The surface covered by this binder was a largely hydrophobic patch of loops and helix, edged by polar and charged side chains, on a bacterial branched-chain amino acid ABC transporter ATP-binding protein. The binder, an 80-residue miniprotein, initially met it with its first and third helices.

Target sequence: MTQTILDIQNIRVRYAGLPVIHGLSMNVDRAETVCVVGSNGAGKSTLLKAIMASQRTFEGKILFKGNEIHRLQTEDIVKLGIIYVPEEKMLFGPLSVEENLVLGAYVLEDKRRVQHNLEFVYTLFPRLKERRTQAASTLSGGEQQMVAIGRGLMSNPEILMLDEPSLGLAPILVDEVLDTVGRLKKEGITILLVEQNVREALGLADRGYVMQTGKIVAEGSGKELLDSDLFRSAFLGI

Starting binder: GKEIKSDKKISQEEFFEILAKEAKEYQKENPKVTRENSKEVAKKILKRIKEKYPNNKEVFEKLEKYHGPFLALAIYLLLK

All structures and effects described here came from computation, and none from experiment. Each mutant was built on the best design so far, called the reference, and compared with it. Mutations always refer to the binder.

Glu58Val+Lys62Asn changed two residues of helix 3. Glu58 had no lasting contact with the target, while Lys62 formed a salt bridge with target Glu88. The predicted association was on par with that of the reference, which was kept. Neither new residue engaged the target, suggesting that the salt bridge contributed little.

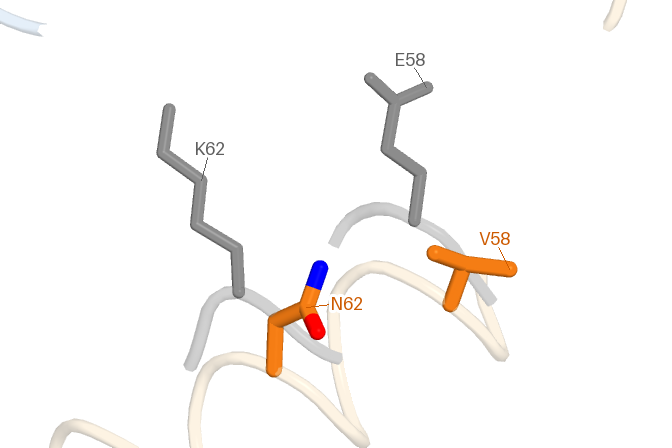
Glu58Val+Lys62Asn is shown with the old binder laid onto the new pose, old side chains gray and new ones orange, and no target residue (blue in other close-ups) near enough to draw. Dashes in these pictures mark polar contacts in a single prediction; the discussion ignores those that don't recur across predictions.

Phe70Leu replaced a helix 3 ring that rested on target Leu103. If adopted, it was expected only to match the reference as a binder, so it was set aside. The leucine reached target Phe92, Leu103 and Tyr106, while binder Leu77 left target Glu99. An aliphatic side chain apparently served this hydrophobic spot as well as an aromatic one.

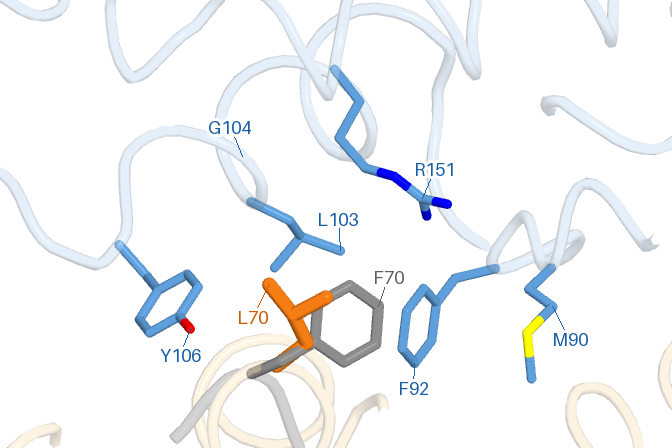
Phe70Leu is shown with target Phe92, Leu103 and Tyr106.

Phe16Met+Ala74Gly altered both contacting helices. Phe16 in helix 1 lay against target Met90, Leu91 and Phe92, and Ala74 in helix 3 against target Phe92 and Leu103. The predicted effect on binding was favorable, and this mutant became the reference. Met16 kept target Met90 and Phe92, Gly74 only grazed the surface, and binder Leu63 and Leu78 gained target Met90 and Pro94, respectively. Less bulk may have let the helices settle differently, though neither mutation could be credited alone.

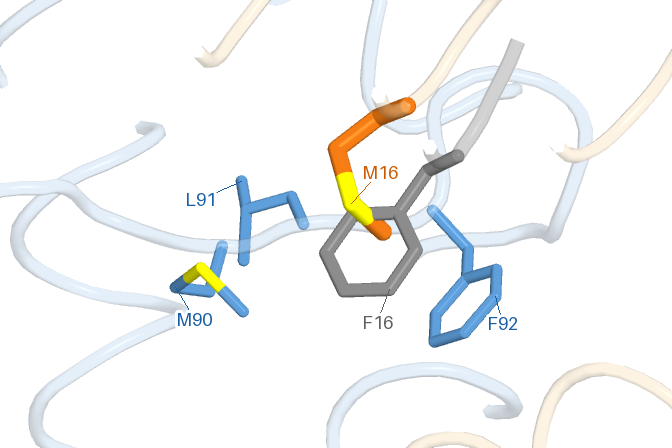
Phe16Met is shown with target Met90, Leu91 and Phe92.

Tyr66Asn removed a helix 3 ring that now leaned on target Met52 and Tyr84. The mutant was classed as affinity-enhancing in the prediction and carried forward. Asn66 sat against target Ser54, where a small polar group plausibly fitted better. The salt bridge to target Glu88 and some packing on Met90 disappeared, so the contacts explained the gain only partly.

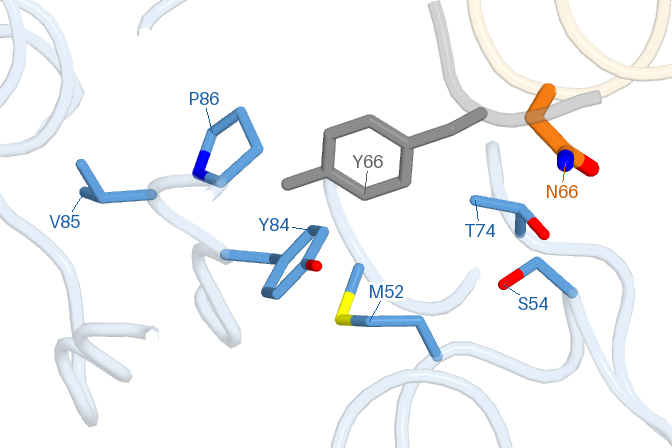
Tyr66Asn is shown with target Met52, Ser54 and Tyr84.

Phe70Leu+Leu71Ile changed neighbors in helix 3. Phe70 by now contacted target Phe92, Leu103, Tyr106 and Arg151, while Leu71 brushed target Met90 and Phe92. The modelled association was strongly disfavored relative to the reference. Leu70 held only target Leu103 and Arg151, Ile71 met target Met90, and binder Leu73 lost target Leu103. Since Phe70Leu had been neutral earlier, the β-branched isoleucine, less suited to helices, was a plausible cause, although the background had also changed.

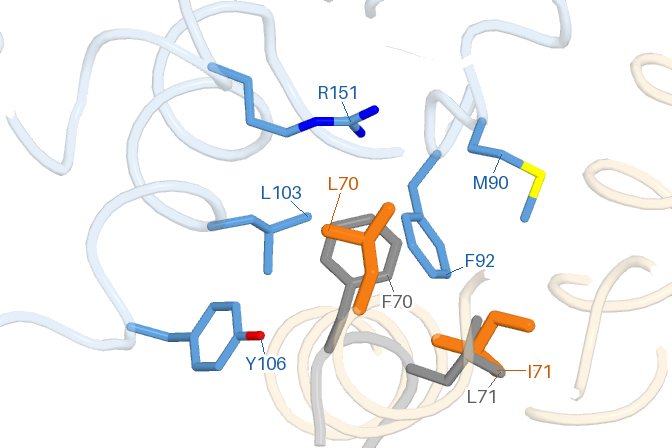
Phe70Leu+Leu71Ile is shown with target Met90, Phe92, Leu103 and Arg151.

Asn66Tyr+Pro69Gly+Gly74Ala restored two starting residues and removed a helix 3 proline. Asn66 had touched target Ser54, Pro69 had rested on target Tyr106, and Gly74 had skimmed target Phe92, Leu95 and Leu103. Had this gone ahead, the reference was predicted to be by far the better binder. Ala74 regained target Phe92 and Leu103, but Tyr66 found no stable partner and Gly69 scarcely reached target Tyr106. Undoing earlier changes and losing the proline's packing could both have contributed.

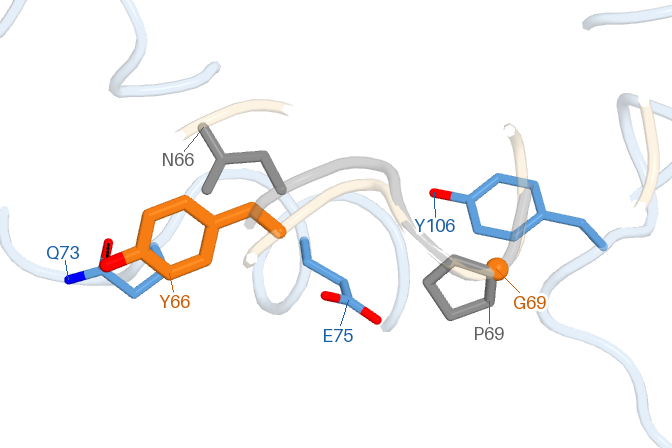
Asn66Tyr+Pro69Gly is shown with target Gln73, Glu75 and Tyr106, the old binder laid onto the new pose.

Met16Leu+Pro69Phe replaced the methionine on target Met90 and Phe92 and the proline on target Tyr106. The computed effect on binding was highly unfavorable. The mutant could not be placed reliably, leaving no contacts to interpret. A branched leucine or a bulky ring may have fitted poorly where a flexible chain and a compact proline had been.

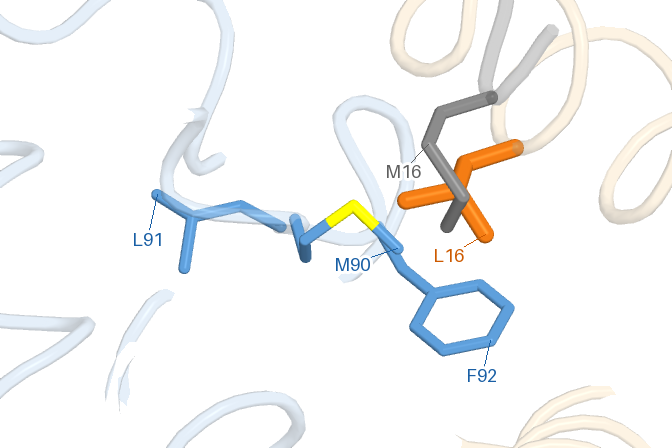
Met16Leu is shown with target Met90, Leu91 and Phe92.

Met16Ala+Phe70His changed the same methionine and the ring lying among target Phe92, Leu103, Tyr106 and Arg151. The prediction classed this mutant as strongly affinity-reducing. No dependable binding pose emerged, perhaps because shortening one side chain and making the other polar removed hydrophobic surface from both helices at once.

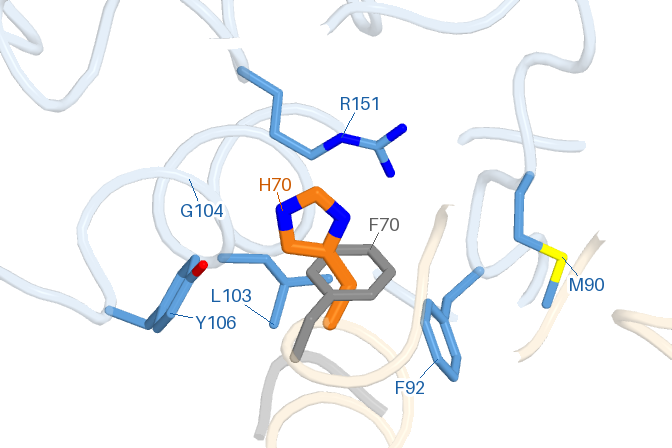
Phe70His is shown with target Phe92, Leu103, Tyr106 and Arg151.

Gln12Val+Met16Phe+Ala20Arg ran along helix 1, where Gln12 touched target Glu88, Met16 target Met90 and Phe92, and Ala20 target Pro94. Association was predicted to be heavily disfavored relative to the reference. The binder's placement became uncertain. A long, charged arginine may have crowded the space beside the target proline, but the three effects could not be separated.

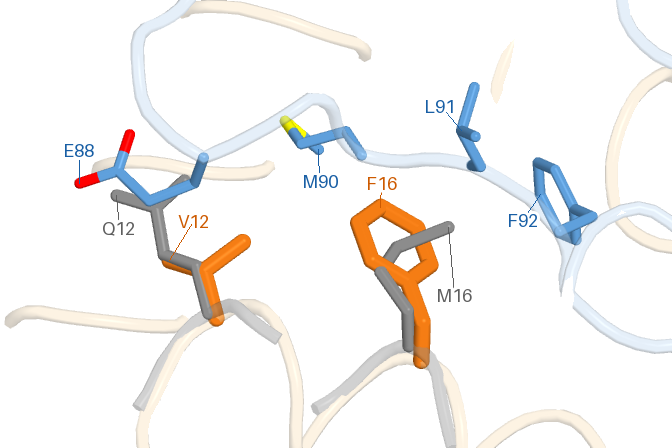
Gln12Val+Met16Phe is shown with target Glu88, Met90 and Phe92, the mutant laid onto the earlier design's pose.

Lys62Leu+His67Phe+Phe70Leu lay within helix 3. Lys62 had grazed target Gln55, His67 had rested on target Met90, and Phe70 had covered target Phe92, Leu103, Tyr106 and Arg151. With these mutations in place, the reference was predicted to be outperformed, and the mutant succeeded it. Leu62 packed against target Ser54 and Gln55, Phe67 spanned target Tyr84, Pro86 and Met90, and Leu70 kept all the old partners except Phe92. Binder Asn66 also gained a hydrogen bond to target Ser54. Broader nonpolar packing probably helped, though the credit belonged to the set.

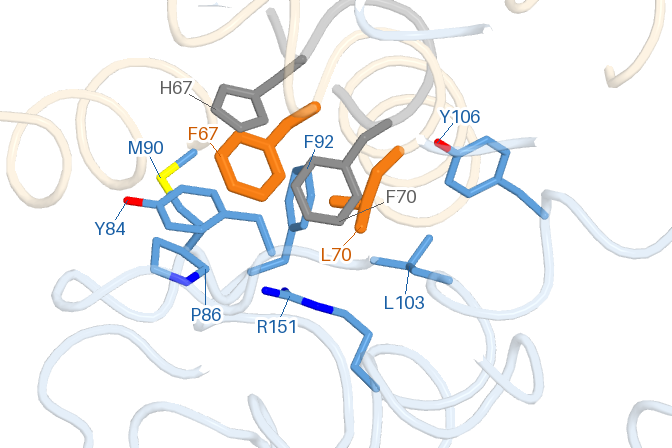
His67Phe+Phe70Leu is shown with target Tyr84, Pro86, Met90, Leu103 and Tyr106.

Ile75Lys+Leu78Phe altered the end of helix 3, where Ile75 lightly touched target Phe92 and Leu78 nestled against target Phe92, Pro94 and Leu95. The expected effect on binding was very unfavorable, and no trustworthy pose was found. Placing a charge beside this hydrophobic patch was a likely cost, possibly compounded by the larger ring.

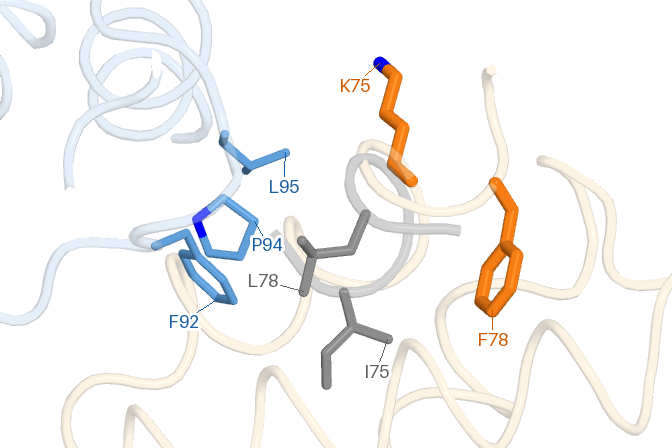
Ile75Lys+Leu78Phe is shown with target Phe92, Pro94 and Leu95, the mutant laid onto the earlier design's pose.

Lys65Pro+Leu70His+Ile75Val replaced a lysine on target Ser54, a leucine on target Leu103, Tyr106 and Arg151, and the isoleucine near target Phe92. The mutant was computed to be sharply affinity-reducing. His70 hydrogen-bonded to the backbone of target Leu103, but Pro65 and Val75 made only glancing contacts, and binder Leu62 and Phe67 lost target Ser54 and Tyr84, respectively. The new bond seemingly could not offset a polar ring in a hydrophobic site, a proline that may have distorted helix 3, or both.

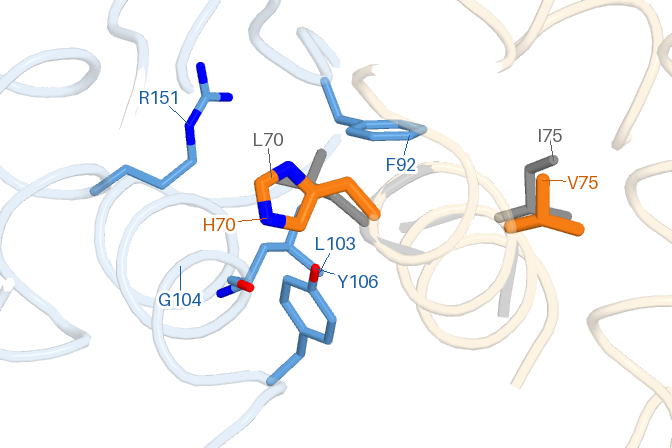
Leu70His+Ile75Val is shown with target Phe92, Leu103 and Tyr106.

Leu78Tyr changed only the leucine on target Phe92, Pro94 and Leu95. The modelled association was level with that of the reference, which stayed. Tyr78 retained target Pro94 and Leu95, while binder Ala20 lost target Pro94. This position near the helix end appeared to have room for a ring without profiting from it.

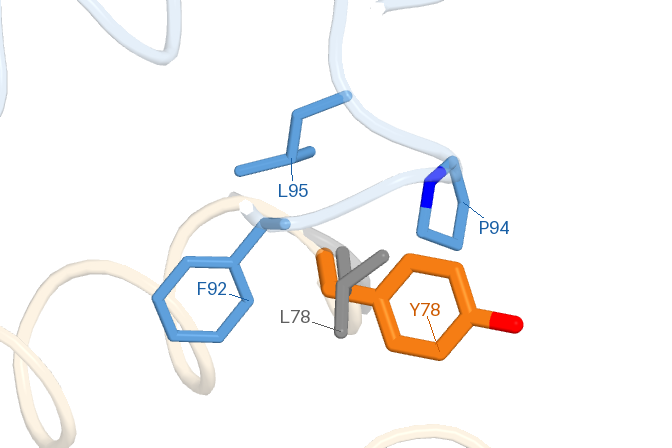
Leu78Tyr is shown with target Phe92, Pro94 and Leu95.

Gln12Asp+Met16Lys put charges into helix 1, where Gln12 touched target Glu88 and Met90, and Met16 target Met90 and Phe92. If the pair were adopted, the reference was expected to remain the better binder. The pose shifted, with Asp12 forming a salt bridge to target Lys89 and Lys16 meeting target Gly93 and hydrogen-bonding to Gln144. These polar contacts apparently did not repay the loss of the methionine's packing.

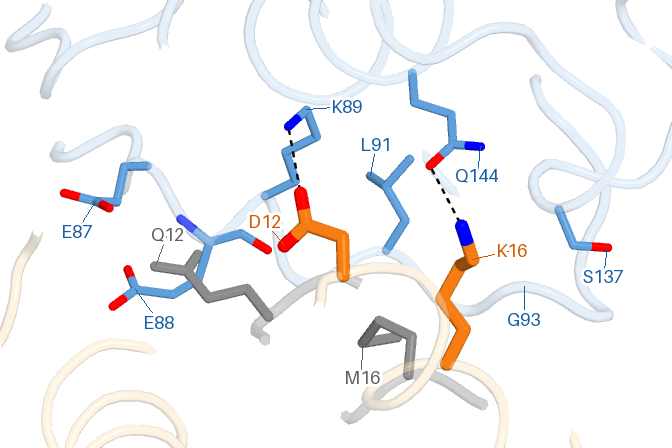
Gln12Asp+Met16Lys is shown with target Lys89, Gly93 and Gln144, the old binder laid onto the new pose.

Leu71Ile+Leu78Met replaced two leucines that shared target Phe92, the second also touching target Pro94 and Leu95. The predicted effect on binding was severely unfavorable. The binder took a different pose, with Ile71 on target Leu103 and Arg151, and Met78 only skimming target Leu103 and Tyr106. Both mutants containing Ile71 had thus fared badly, hinting that leucine's shape mattered there, though neither isolated it.

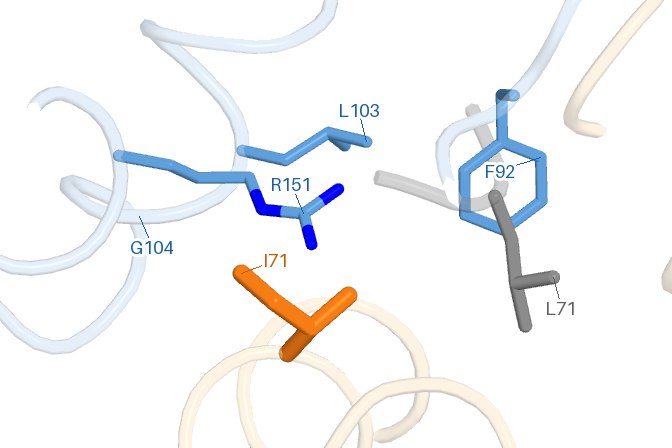
Leu71Ile is shown with target Phe92, Leu103 and Arg151, the old binder laid onto the new pose.

Gln12Asp alone replaced the glutamine beside target Glu88 and Met90. It was classed as affinity-neutral in the prediction and not retained. Asp12 stayed against target Glu88, while contacts elsewhere were both gained and lost. This tolerance pointed to Met16Lys as the likelier liability in the earlier pair.

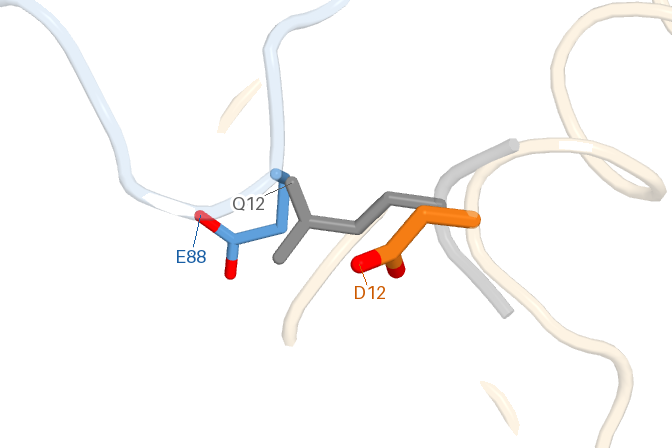
Gln12Asp is shown with target Glu88, the old binder laid onto the new pose.

Lys44Glu+Gly68Leu changed residues in helices 2 and 3, neither in steady contact with the target. The predicted association was favored over that of the reference, and the mutant took its place. The new residues also stayed off the target. Elsewhere, binder Lys39 gained a salt bridge to target Glu75, although binder Lys65 approached the like-charged target Arg56 and Leu70 lost target Leu103. The effect was presumably indirect, perhaps through a firmer helix 3, since leucine favors helices far more than glycine does.

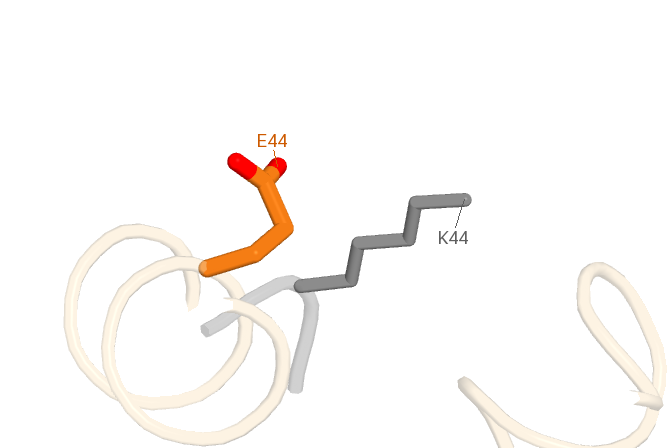
Lys44Glu is shown, with no target residue close enough to draw.

Ile10Leu+Ile45Val+Leu77Ile made conservative swaps in a loop, helix 2 and helix 3. Only Leu77 had contacted the target, at Leu95. If adopted, the mutant was expected to match the reference as a binder, so the reference stood. Ile77 kept target Leu95, the other two remained off the interface, and binder Leu62 traded partners. Similar side chains seemingly did similar work.

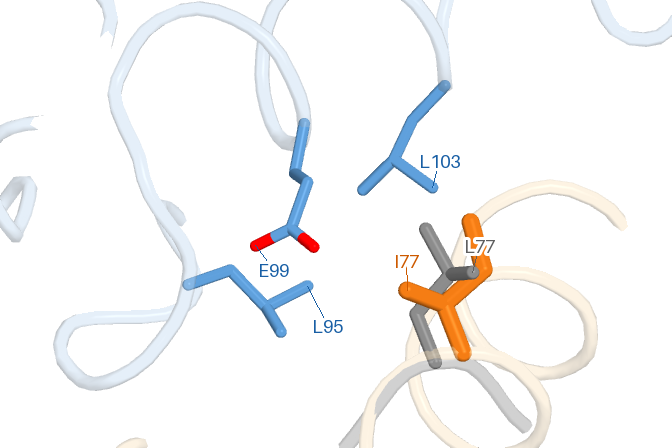
Leu77Ile is shown with target Leu95, Glu99 and Leu103.

The best design overall carried Phe16Met+Lys44Glu+Lys62Leu+Tyr66Asn+His67Phe+Gly68Leu+Phe70Leu+Ala74Gly. It was predicted to bind far better than the starting design, with a confidently modelled interface.

Final binder: GKEIKSDKKISQEEFMEILAKEAKEYQKENPKVTRENSKEVAKEILKRIKEKYPNNKEVFELLEKNFLPLLALGIYLLLK

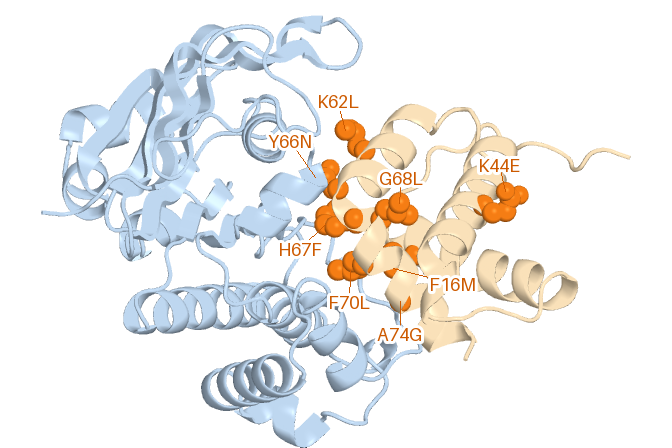
The whole final complex is shown with the target pale blue, the binder pale orange and the side chains that differ from the start as orange spheres.

The predictions favored a binder that covered target Met90, Phe92, Pro94, Leu95 and Tyr106 with well-fitted nonpolar side chains. On the binder, that meant a flexible methionine at 16, a compact proline at 69, leucine or phenylalanine at 70, and leucine at 71, with more latitude at 77 and 78. The favored combinations also placed phenylalanine at 67 against target Tyr84, Pro86 and Met90, leucine at 62 and 68, and glycine at 74. Polar contacts lay around this patch, from binder Asn66 to target Ser54 and from binder Lys39 to target Glu75.

The predictions disfavored mutants with charges at binder positions 16, 20 or 75, other replacements of Met16 or Pro69, histidine at 70, isoleucine at 71, or proline at 65. These warnings came from combined mutations, so each remained an inference. Across them, a new hydrogen bond or salt bridge did not rescue predicted binding once the hydrophobic fit was disturbed.